Replacements in an antibody Fv against a peptidase domain protein

The starting design is an antibody Fv modelled against strands and adjoining loops of a Peptidase S24/S26A/S26B/S26C domain-containing protein from unclassified Elusimicrobiota. All structures and binding effects here are computed, and only experiments could confirm them.

Target sequence: MVLKAFRLEGSSMRPLFRAGDTALVAPSRLGRGDCAVYRAGGRALLHRVAGFAGDRVVLRDDGWELPPHAVHPRHILGRVVSRNPLKSGLPGYAWFLARGLLKWLRKNPSSRN

Starting design: VH: QVQLLESGAELARPGASVKLSCKASGYTFTDYDMQWVRQRPGQGLEWIGAIDPEDGGTRYSQKFKGKATLTADTSSSTASMQLSSLASEDSAVYYCARLGASFDYWGQGTSVTVSS VL: DIQMTQSPSSLSASLGGKVTITCKANQDIEEILAWYQHKPGKGPRLLIYYSSYLQSGISSRFSGSGSGRDYSFSISNLEPEDAATYYCLQIRNYPATFGGGTKLEIK

Modelled complex:
Amino acid sequence: MVLKAFRLEGSSMRPLFRAGDTALVAPSRLGRGDCAVYRAGGRALLHRVAGFAGDRVVLRDDGWELPPHAVHPRHILGRVVSRNPLKSGLPGYAWFLARGLLKWLRKNPSSRN
Amino acid sequence: QVQLLESGAELARPGASVKLSCKASGYTFTDYDMQWVRQRPGQGLEWIGAIDPEDGGTRYSQKFKGKATLTADTSSSTASMQLSSLASEDSAVYYCARLGASFDYWGQGTSVTVSS
Amino acid sequence: DIQMTQSPSSLSASLGGKVTITCKANQDIEEILAWYQHKPGKGPRLLIYYSSYLQSGISSRFSGSGSGRDYSFSISNLEPEDAATYYCLQIRNYPATFGGGTKLEIK
């Protein structure tokens, strides 16, 4: 397995990824709940796979601060490899969706009866 | 085959500056960050900083901020480190290394000697 | 910063033998640790990455293991060319930090 390391900046993937952390990626297929490193505007970025739109991968930050965006597979650098189960697969997807629900609930307190 | 070829040995006086180069071949230069590491005589390996050749973004060990300046020239596939205000403690062997899964390919090292 | 404590600092062993070197981190580094061989006049050589993965072209006599904060590196069937200084490196979080090194001599 050929791995590649990327140094992370920013806070959009907290708490699982923090500024100065290293993400290891492998060239492999992506599924919902995986984390992917991709290139946009000459920069390497890391976000969660929220789903797919046609041949494009739909990515979103764990903080749910930015809208989801579709990325062409040619810009995907790899899938994050980690022993932390919340960084990939169905456990990762469940955790990611829970984060989104919690953010929505904080912004819409009237919906909590 | 991946190869990193470093520039030749430097002899400098205190207060001078030197610029070390690291020419990459055998891979797409802009796909991998370049690291810089030093080894002082009789001591271990010490990380200096890194550069992303795609956008020129740099990161430095706190100890080397103001001492080292990293650049990359994509047209020649060459990463460079300038060391300023040289002092005797800057005498060391300096390595460049590519960031793959870890620092997977290294240059042969450039010796810098600072003497009065 | 993450500190790496490597032991022993030096080691002498016989041809055909086996040695084990350890690195301990002061915090969990999630297996993002590598092992290097360094000989005078040459650049370091990557042997093991992600705690236990063998770099391409490296003999299976080299092995690594560990998780969390505690990591081990072993060389089996020692050969004369194994005389070198060995280092661990963590890149889990920057700044990248090396262990202090282990000088291996072959008798």
């Amino acid at each position: 397995m050929v791995l590649k390391a990327f140094r992370l900046e920013g806070s959009s993937m907290r708490p699982l990824f923090r500024a100065g952390d290293t993400a290891l990626v492998a060239p492999s297929r992506l599924g919902r709940g995986d984390c992917a490193v991709y290139r946009a505007g000459g920069r390497a970025l890391l976000h969660r796979v929220a789903g797919f739109a046609g041949d494009r991968v739909v990515l979103r930050d764990d903080g749910w601060e930015l809208p989801p965006h579709a990325v062409h597979p040619r810009h995907i650098l790899g899938r994050v490899v980690s022993r932390n189960p919340l960084k990939s697969g169905l456990p990762g997807y469940a955790w990611f969706l829970a984060r989104g629900l919690l953010k929505w609930l904080r912004k819409n307190p009237s919906s909590r009866n | 085959q991946v190869q990193l070829l470093e520039s030749g040995a430097e002899l400098a006086r205190p207060g001078a500056s030197v610029k070390l180069s690291c020419k990459a071949s055998g891979y797409t230069f802009t796909d991998y960050d370049m690291q810089w590491v030093r080894q002082r005589p009789g001591q271990g390996l010490e990380w200096i900083g890194a550069i992303d050749p795609e956008d020129g973004g740099t990161r430095y060990s706190q100890k080397f901020k103001g001492k080292a300046t990293l650049t990359a020239d994509t047209s020649s596939s060459t990463a460079s480190m300038q060391l300023s205000s040289l002092a005797s403690e800057d005498s060391a062997v300096y390595y460049c290394a590519r960031l793959g899964a870890s620092f997977d390919y290294w240059g042969q090292g450039t010796s810098v000697t600072v003497s009065s | 910063d993450i500190q790496m404590t490597q032991s022993p600092s030096s080691l002498s062993a016989s041809l055909g033998g086996k040695v084990t070197i350890t690195c301990k981190a002061n915090q969990d580094i999630e297996e993002i640790l590598a092992w290097y061989q360094h000989k005078p006049g040459k650049g370091p050589r990557l042997l093991i990455y992600y705690s236990s993965y063998l770099q391409s072209g490296i003999s299976s006599r080299f092995s690594g293991s560990g998780s969390g904060r505690d990591y081990s590196f072993s060389i089996s069937n020692l050969e004369p060319e194994d005389a070198a200084t060995y280092y661990c490196l963590q890149i889990r979080n920057y700044p990248a930090t090396f262990g202090g090194g282990t000088k291996l001599e072959i008798k």

The prefixes H: and L: mark the binder's heavy and light chains, and unprefixed residues belong to the target. Numbering is sequential along each chain.

The heavy chain lies along Leu3, Lys4 and Ala5. The light chain's first CDR loop offers acidic side chains to Arg83 and Lys87, its second covers a hydrophobic patch, and its third follows Gly20 to Thr22. This design is the first running best.

1. Would H:T30W, H:E54Q and L:E31K be a step backward? H:Thr30 has no lasting contact, H:Glu54 grazes Arg39 and Gly42, and L:Glu31 forms a salt bridge with Arg83. Yes, predicted binding worsens greatly, and no reliable pose emerges. A lysine facing Arg83 may turn attraction into repulsion, though its effect is not isolated.

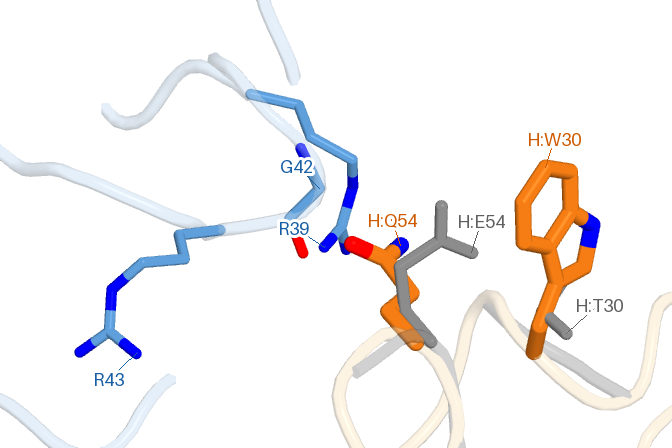
H:E54Q and H:T30W overlaid on the earlier pose, with old side chains gray, new ones orange, and the target's Arg39, Gly42 and Arg43 blue. In every panel, a dashed line is a polar contact in that particular model; some don't hold up in repeat predictions, and the text doesn't count them.

2. Would the mutant with H:D31I and L:Y50H be predicted to bind more weakly than the running best, or more strongly? The backbone of H:Asp31 hydrogen-bonds to Lys4, while L:Tyr50 rests on Leu3, Leu24 and Val81. Much more weakly, the prediction says, leaving the placement uncertain. The smaller, more polar histidine may cover that hydrophobic patch poorly.

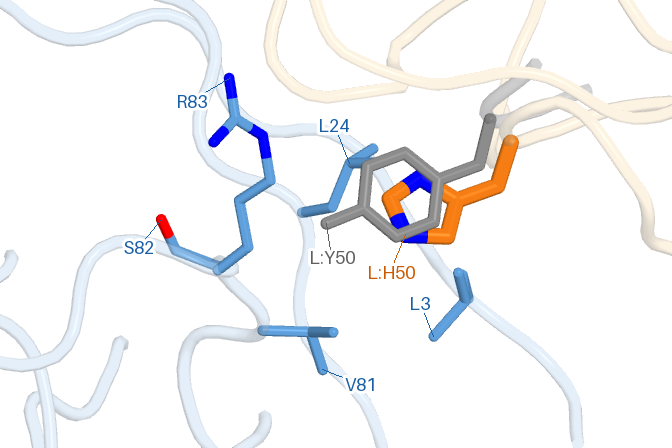
L:Y50H with Leu3, Leu24 and Val81.

3. How would modelled binding shift with H:E54Q, L:I91A and L:N93Q? H:Glu54 skims Arg39 and Gly42, L:Ile91 lies against Thr22, and L:Asn93 hydrogen-bonds to Gly20 and Asp21. It is expected to weaken sharply, with no dependable pose. Alanine may leave a gap at Thr22, and glutamine may be too long for asparagine's bonds.

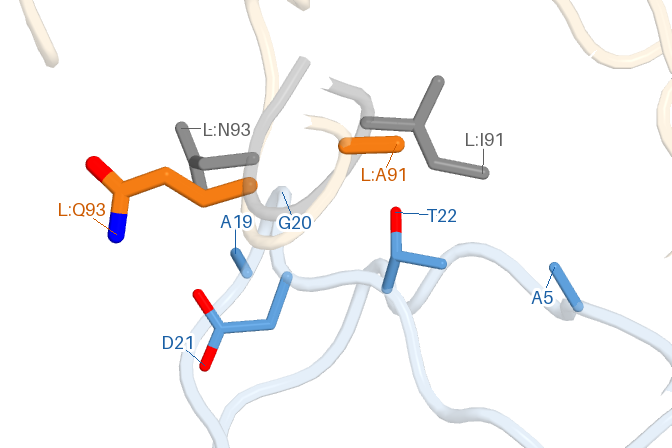
L:N93Q and L:I91A with Gly20, Asp21 and Thr22.

4. Do H:Y32L and L:E31G improve predicted binding? H:Tyr32 leans on Lys4, and L:Glu31 pairs with Arg83. No, computed binding is far worse and the arrangement is unresolved. Losing both an aromatic face and a salt bridge could explain it.

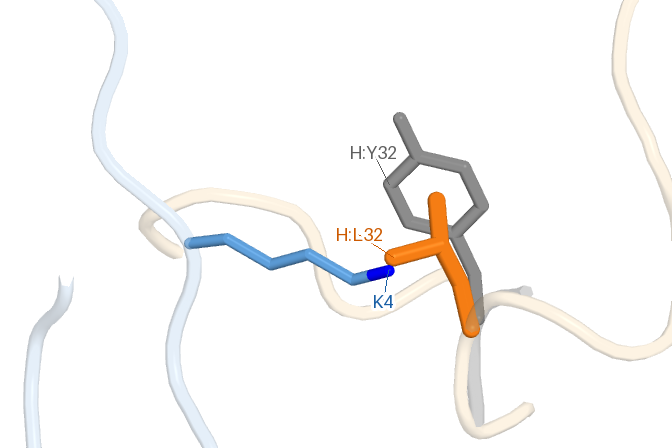
H:Y32L overlaid on the earlier pose beside Lys4.

5. Would ordering H:E54Y with L:Y94L be expected to give me a better binder? H:Glu54 only brushes Arg39 and Gly42, while L:Tyr94 lies against Arg7 and shares a backbone hydrogen bond with Gly20. No, the predicted binder is much worse and cannot be placed reliably. Leucine may suit Arg7 poorly, or the new tyrosine may crowd the rim.

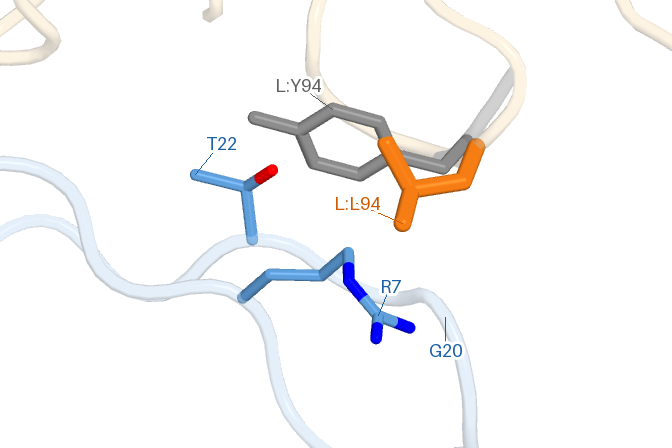
L:Y94L overlaid on the earlier pose with Arg7, Gly20 and Thr22.

6. Would H:D31G and L:E30K set this binder back? H:Asp31 holds Lys4 through its backbone, and L:Glu30 makes a salt bridge with Lys87. Yes, modelled binding falls steeply, with no clear pose. Lysine would probably repel Lys87, and glycine may loosen the heavy-chain loop.

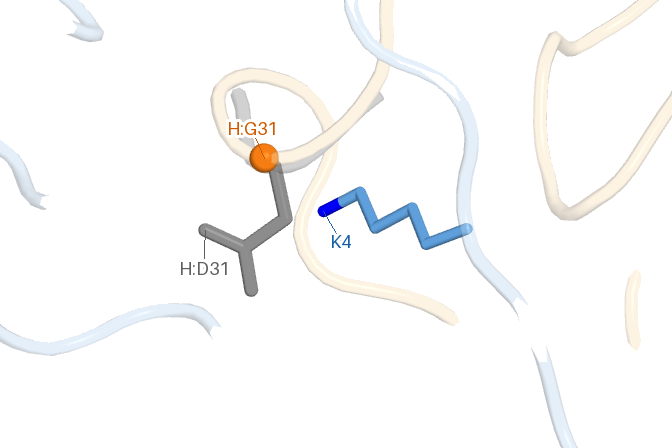
H:D31G overlaid on the earlier pose beside Lys4.

7. Would H:T30S with L:I32V be expected to bind more weakly or more strongly? H:Thr30 makes no regular contact, and L:Ile32 touches Leu24. Far more weakly, by prediction, and the pose becomes doubtful. Valine may fall short of Leu24, but the contacts hardly explain so large a loss from such mild replacements.

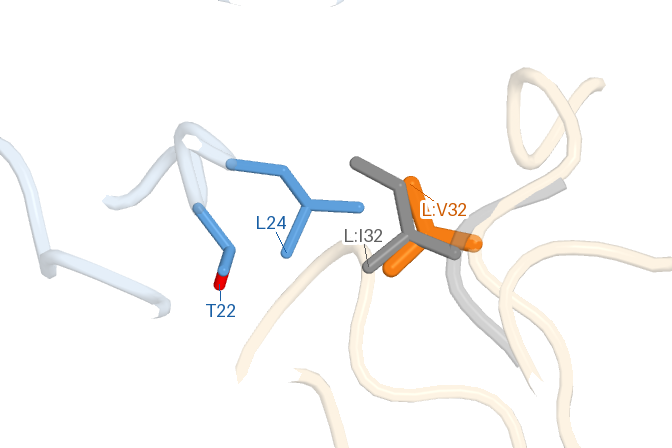
L:I32V with Thr22 and Leu24.

8. How would computed binding shift if the binder took on L:I91L and L:R92L? Both old residues hydrogen-bond to Thr22 through their backbones, and L:Arg92 forms a salt bridge with Asp21. It is predicted to weaken greatly, with no settled pose. Leucine cannot pair with Asp21, which is one plausible cause.

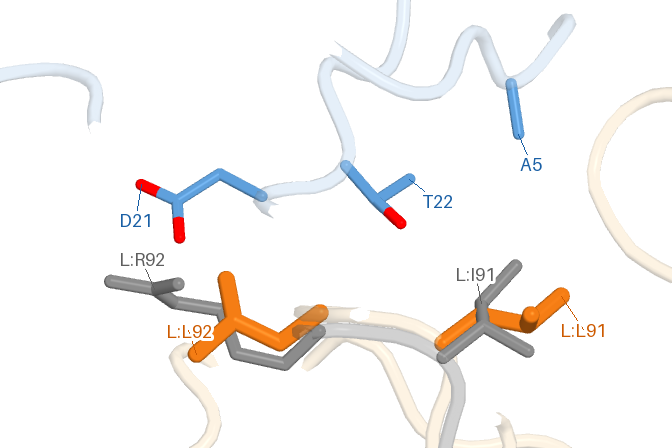
L:R92L and L:I91L overlaid on the earlier pose with Ala5, Asp21 and Thr22.

9. Do H:T30V and L:Y50F improve predicted binding? H:Thr30 has no steady partner, while L:Tyr50 covers Leu3, Leu24 and Val81. No, they make computed binding far worse, and no trustworthy complex results. Each replacement removes a hydroxyl, but the contacts do not show why that should cost so much.

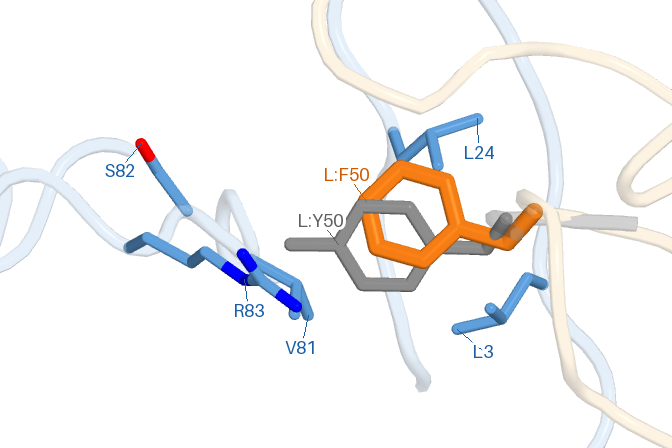
L:Y50F with Leu3, Leu24, Val81, Ser82 and Arg83.

10. Would ordering L:I32E with L:I91D get me a better predicted binder? These isoleucines sit against Leu24 and Thr22, respectively. No, a much worse one is expected, with its position undetermined. Partly burying two carboxylates where hydrocarbon used to sit is probably costly.

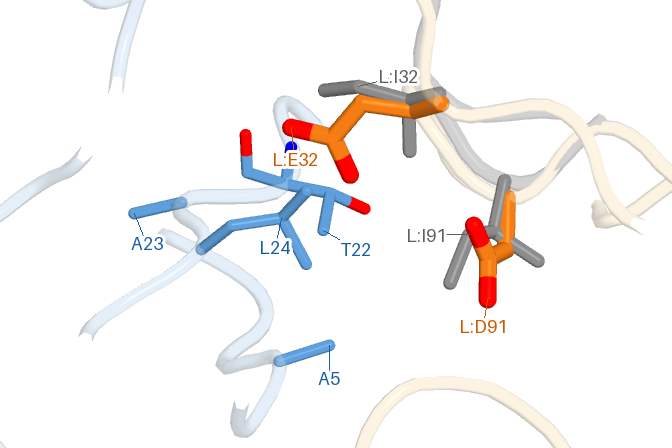
L:I91D and L:I32E overlaid on the earlier pose with Thr22 and Leu24.

11. Would L:I91F and L:Y94D be a step backward? L:Ile91 contacts Thr22, and L:Tyr94 meets Arg7 and the Gly20 backbone. No, they are a predicted step forward, and this mutant becomes the running best. L:Asp94 loses the Gly20 bond but gains a salt bridge with Arg7. L:Phe91 keeps the Thr22 contacts, and L:Ile32 shifts from Leu24 to Thr22. The new charge pair is a plausible reason, although the two replacements are not tested separately.

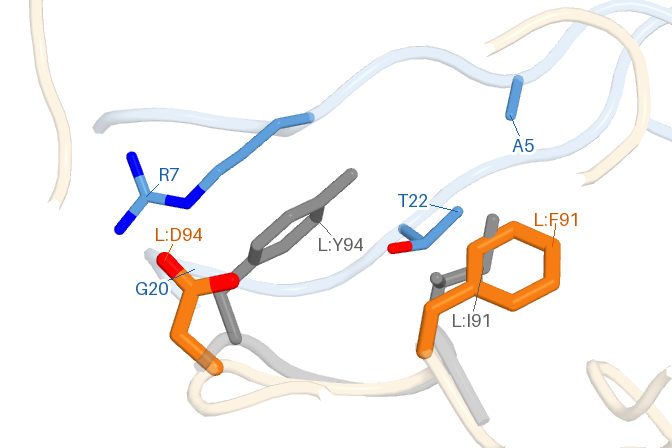
L:Y94D and L:I91F with Arg7, Gly20 and Thr22.

12. Would the mutant with L:R92K and L:N93R be expected to bind more weakly than the running best, or more strongly? L:Arg92 engages Asp21 and the Thr22 backbone, and L:Asn93 hydrogen-bonds to Gly20 and Asp21. More strongly, by prediction, so both replacements carry forward. L:Lys92 preserves arginine's contacts, and L:Arg93 adds its own salt bridge to Asp21. That attraction seems to outweigh bringing a positive charge near Arg18.

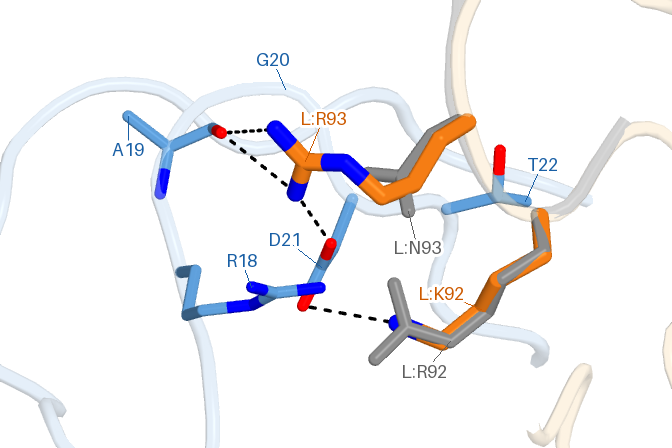
L:R92K and L:N93R with Arg18, Gly20, Asp21 and Thr22.

13. How would modelled binding shift with H:S102T, L:L33V and L:F91I? Of the old residues, only L:Phe91 steadily touches the target, at Thr22. It is expected to strengthen, and all three join the running best. The restored L:Ile91 keeps the backbone bond to Thr22, while H:Thr102 and L:Val33 make no lasting contact. Elsewhere, L:Tyr53 gains packing against Leu3 and H:Arg59 loses it against Arg7. The contacts offer no clear explanation, though the loops may be better supported.

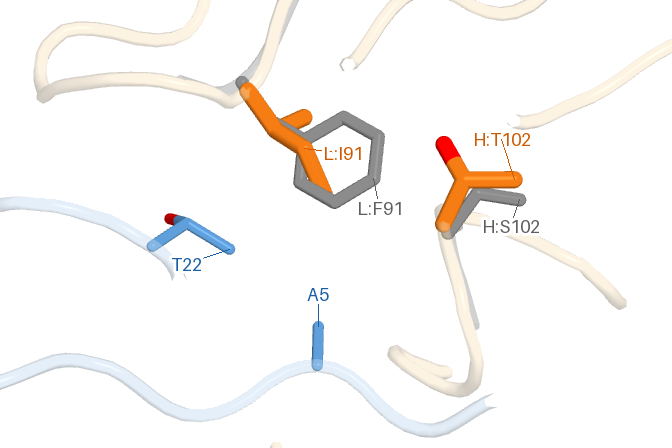
L:F91I and H:S102T with Ala5 and Thr22.

14. Do L:K92R, L:R93N and L:D94Y improve computed binding? L:Lys92 and L:Arg93 pair with Asp21, and L:Asp94 with Arg7. No, predicted binding is worse, so the running best stands. These starting residues recover their original contacts, and L:Glu31 regains a salt bridge with Arg83. That apparently fails to repay the salt bridges lost at light-chain positions 93 and 94.

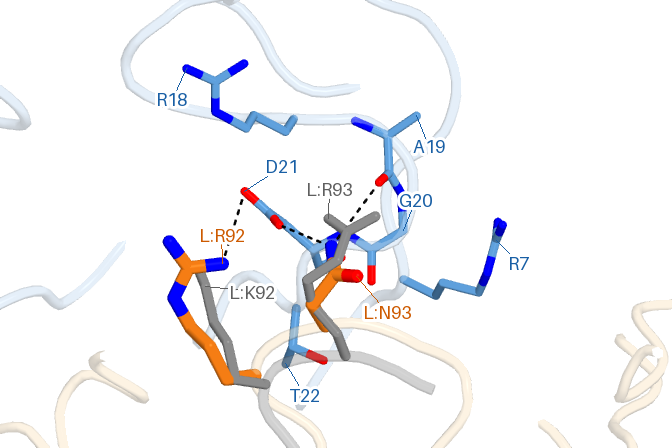
L:R93N and L:K92R with Arg18, Gly20, Asp21 and Thr22.

15. Would ordering L:Y50W, L:S51D and L:R93D be expected to give me a better binder than I have now? L:Tyr50 covers Leu3, Leu24 and Val81, L:Ser51 has no regular partner, and L:Arg93 pairs with Asp21. No, a far worse one is predicted. L:Trp50 touches Ala23 and Leu24 but leaves Leu3 and Val81, and L:Asp93 puts a negative charge beside Asp21. Together these probably outweigh the new salt bridge from L:Asp51 to Arg83.

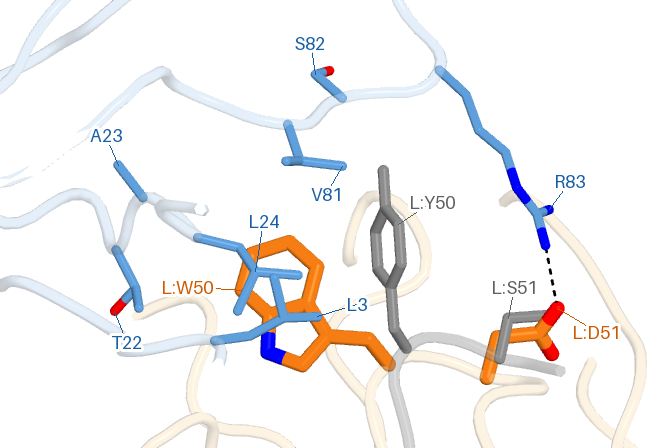
L:Y50W and L:S51D with Leu3, Ala23, Leu24, Val81 and Arg83.

16. Would H:G100W and L:Y53V be a step backward? H:Gly100 shares a backbone hydrogen bond with Ala5, and L:Tyr53 rests on Leu3. Yes, modelled binding worsens. H:Trp100 keeps the Ala5 bond and adds contacts with Val2 and Leu3, while L:Val53 touches Met1 instead of Leu3. The tryptophan may strain its loop, or the tyrosine may be missed, but the contacts do not settle which.

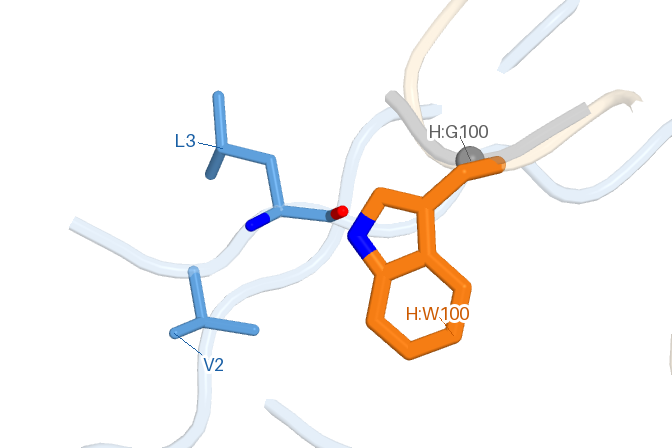
H:G100W with Val2 and Leu3.

17. Would L:S51T with L:R93N be expected to bind more weakly or more strongly? L:Ser51 has no lasting contact, while L:Arg93 pairs with Asp21, hydrogen-bonds to the Ala19 backbone and lies against Arg18 and Gly20. More weakly, the prediction says. L:Thr51 finds no partner, and L:Asn93 makes neutral hydrogen bonds to Gly20 and Asp21. Losing arginine's charge and reach is the likelier cause, though it is not isolated.

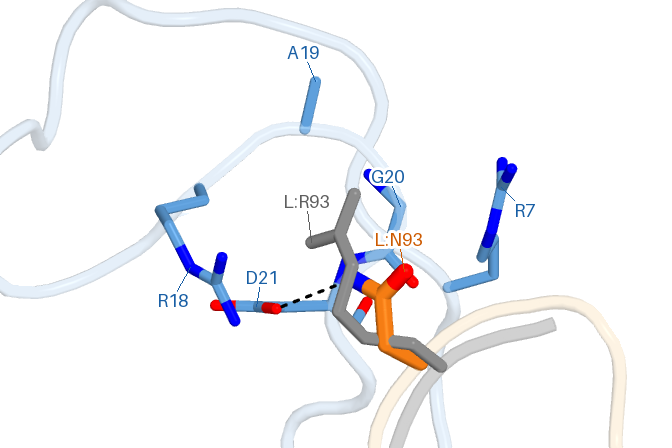
L:R93N with Arg18, Ala19, Gly20 and Asp21.

The best design overall is mutant 13, predicted to bind far better than the start. It carries H:S102T, L:L33V, L:R92K, L:N93R and L:Y94D.

Final design: VH: QVQLLESGAELARPGASVKLSCKASGYTFTDYDMQWVRQRPGQGLEWIGAIDPEDGGTRYSQKFKGKATLTADTSSSTASMQLSSLASEDSAVYYCARLGATFDYWGQGTSVTVSS VL: DIQMTQSPSSLSASLGGKVTITCKANQDIEEIVAWYQHKPGKGPRLLIYYSSYLQSGISSRFSGSGSGRDYSFSISNLEPEDAATYYCLQIKRDPATFGGGTKLEIK

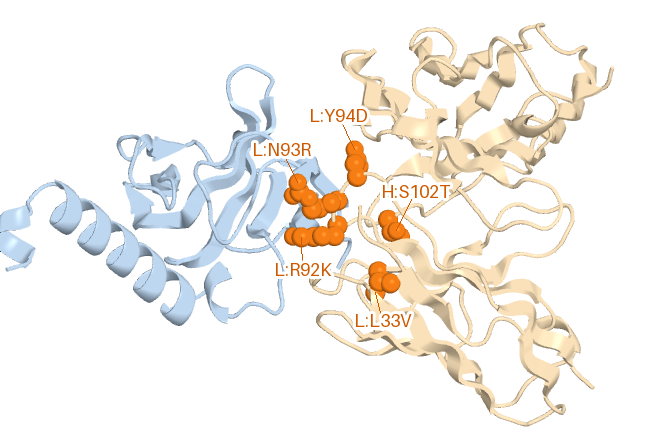
The whole final complex, with the target pale blue, the binder pale orange, and side chains that differ from the start as orange spheres.

What does this target want from a binder? The predictions favor complementary charges along the light chain's third CDR loop: long, positive side chains at L:92 and L:93 for Asp21, and aspartate at L:94 for Arg7. Beside Thr22, they favor a hydrophobic residue at L:91, where isoleucine and phenylalanine each appear in an improved mutant.

They also favor keeping L:Tyr50 and L:Tyr53 on the hydrophobic surface around Leu3, L:Ile32 near Thr22, and the acidic L:Glu30 and L:Glu31 near Lys87 and Arg83. On the heavy chain, the best design keeps H:Asp31 and H:Tyr32 at Lys4, and the small H:Gly100 bonded to the Ala5 backbone.

Mutants fare worse in prediction when they reverse the charge at L:30, L:31 or L:93, put acids at L:32 and L:91, or exchange L:Tyr50, even for another ring. Since every mutant combines replacements, each single-position preference remains an inference.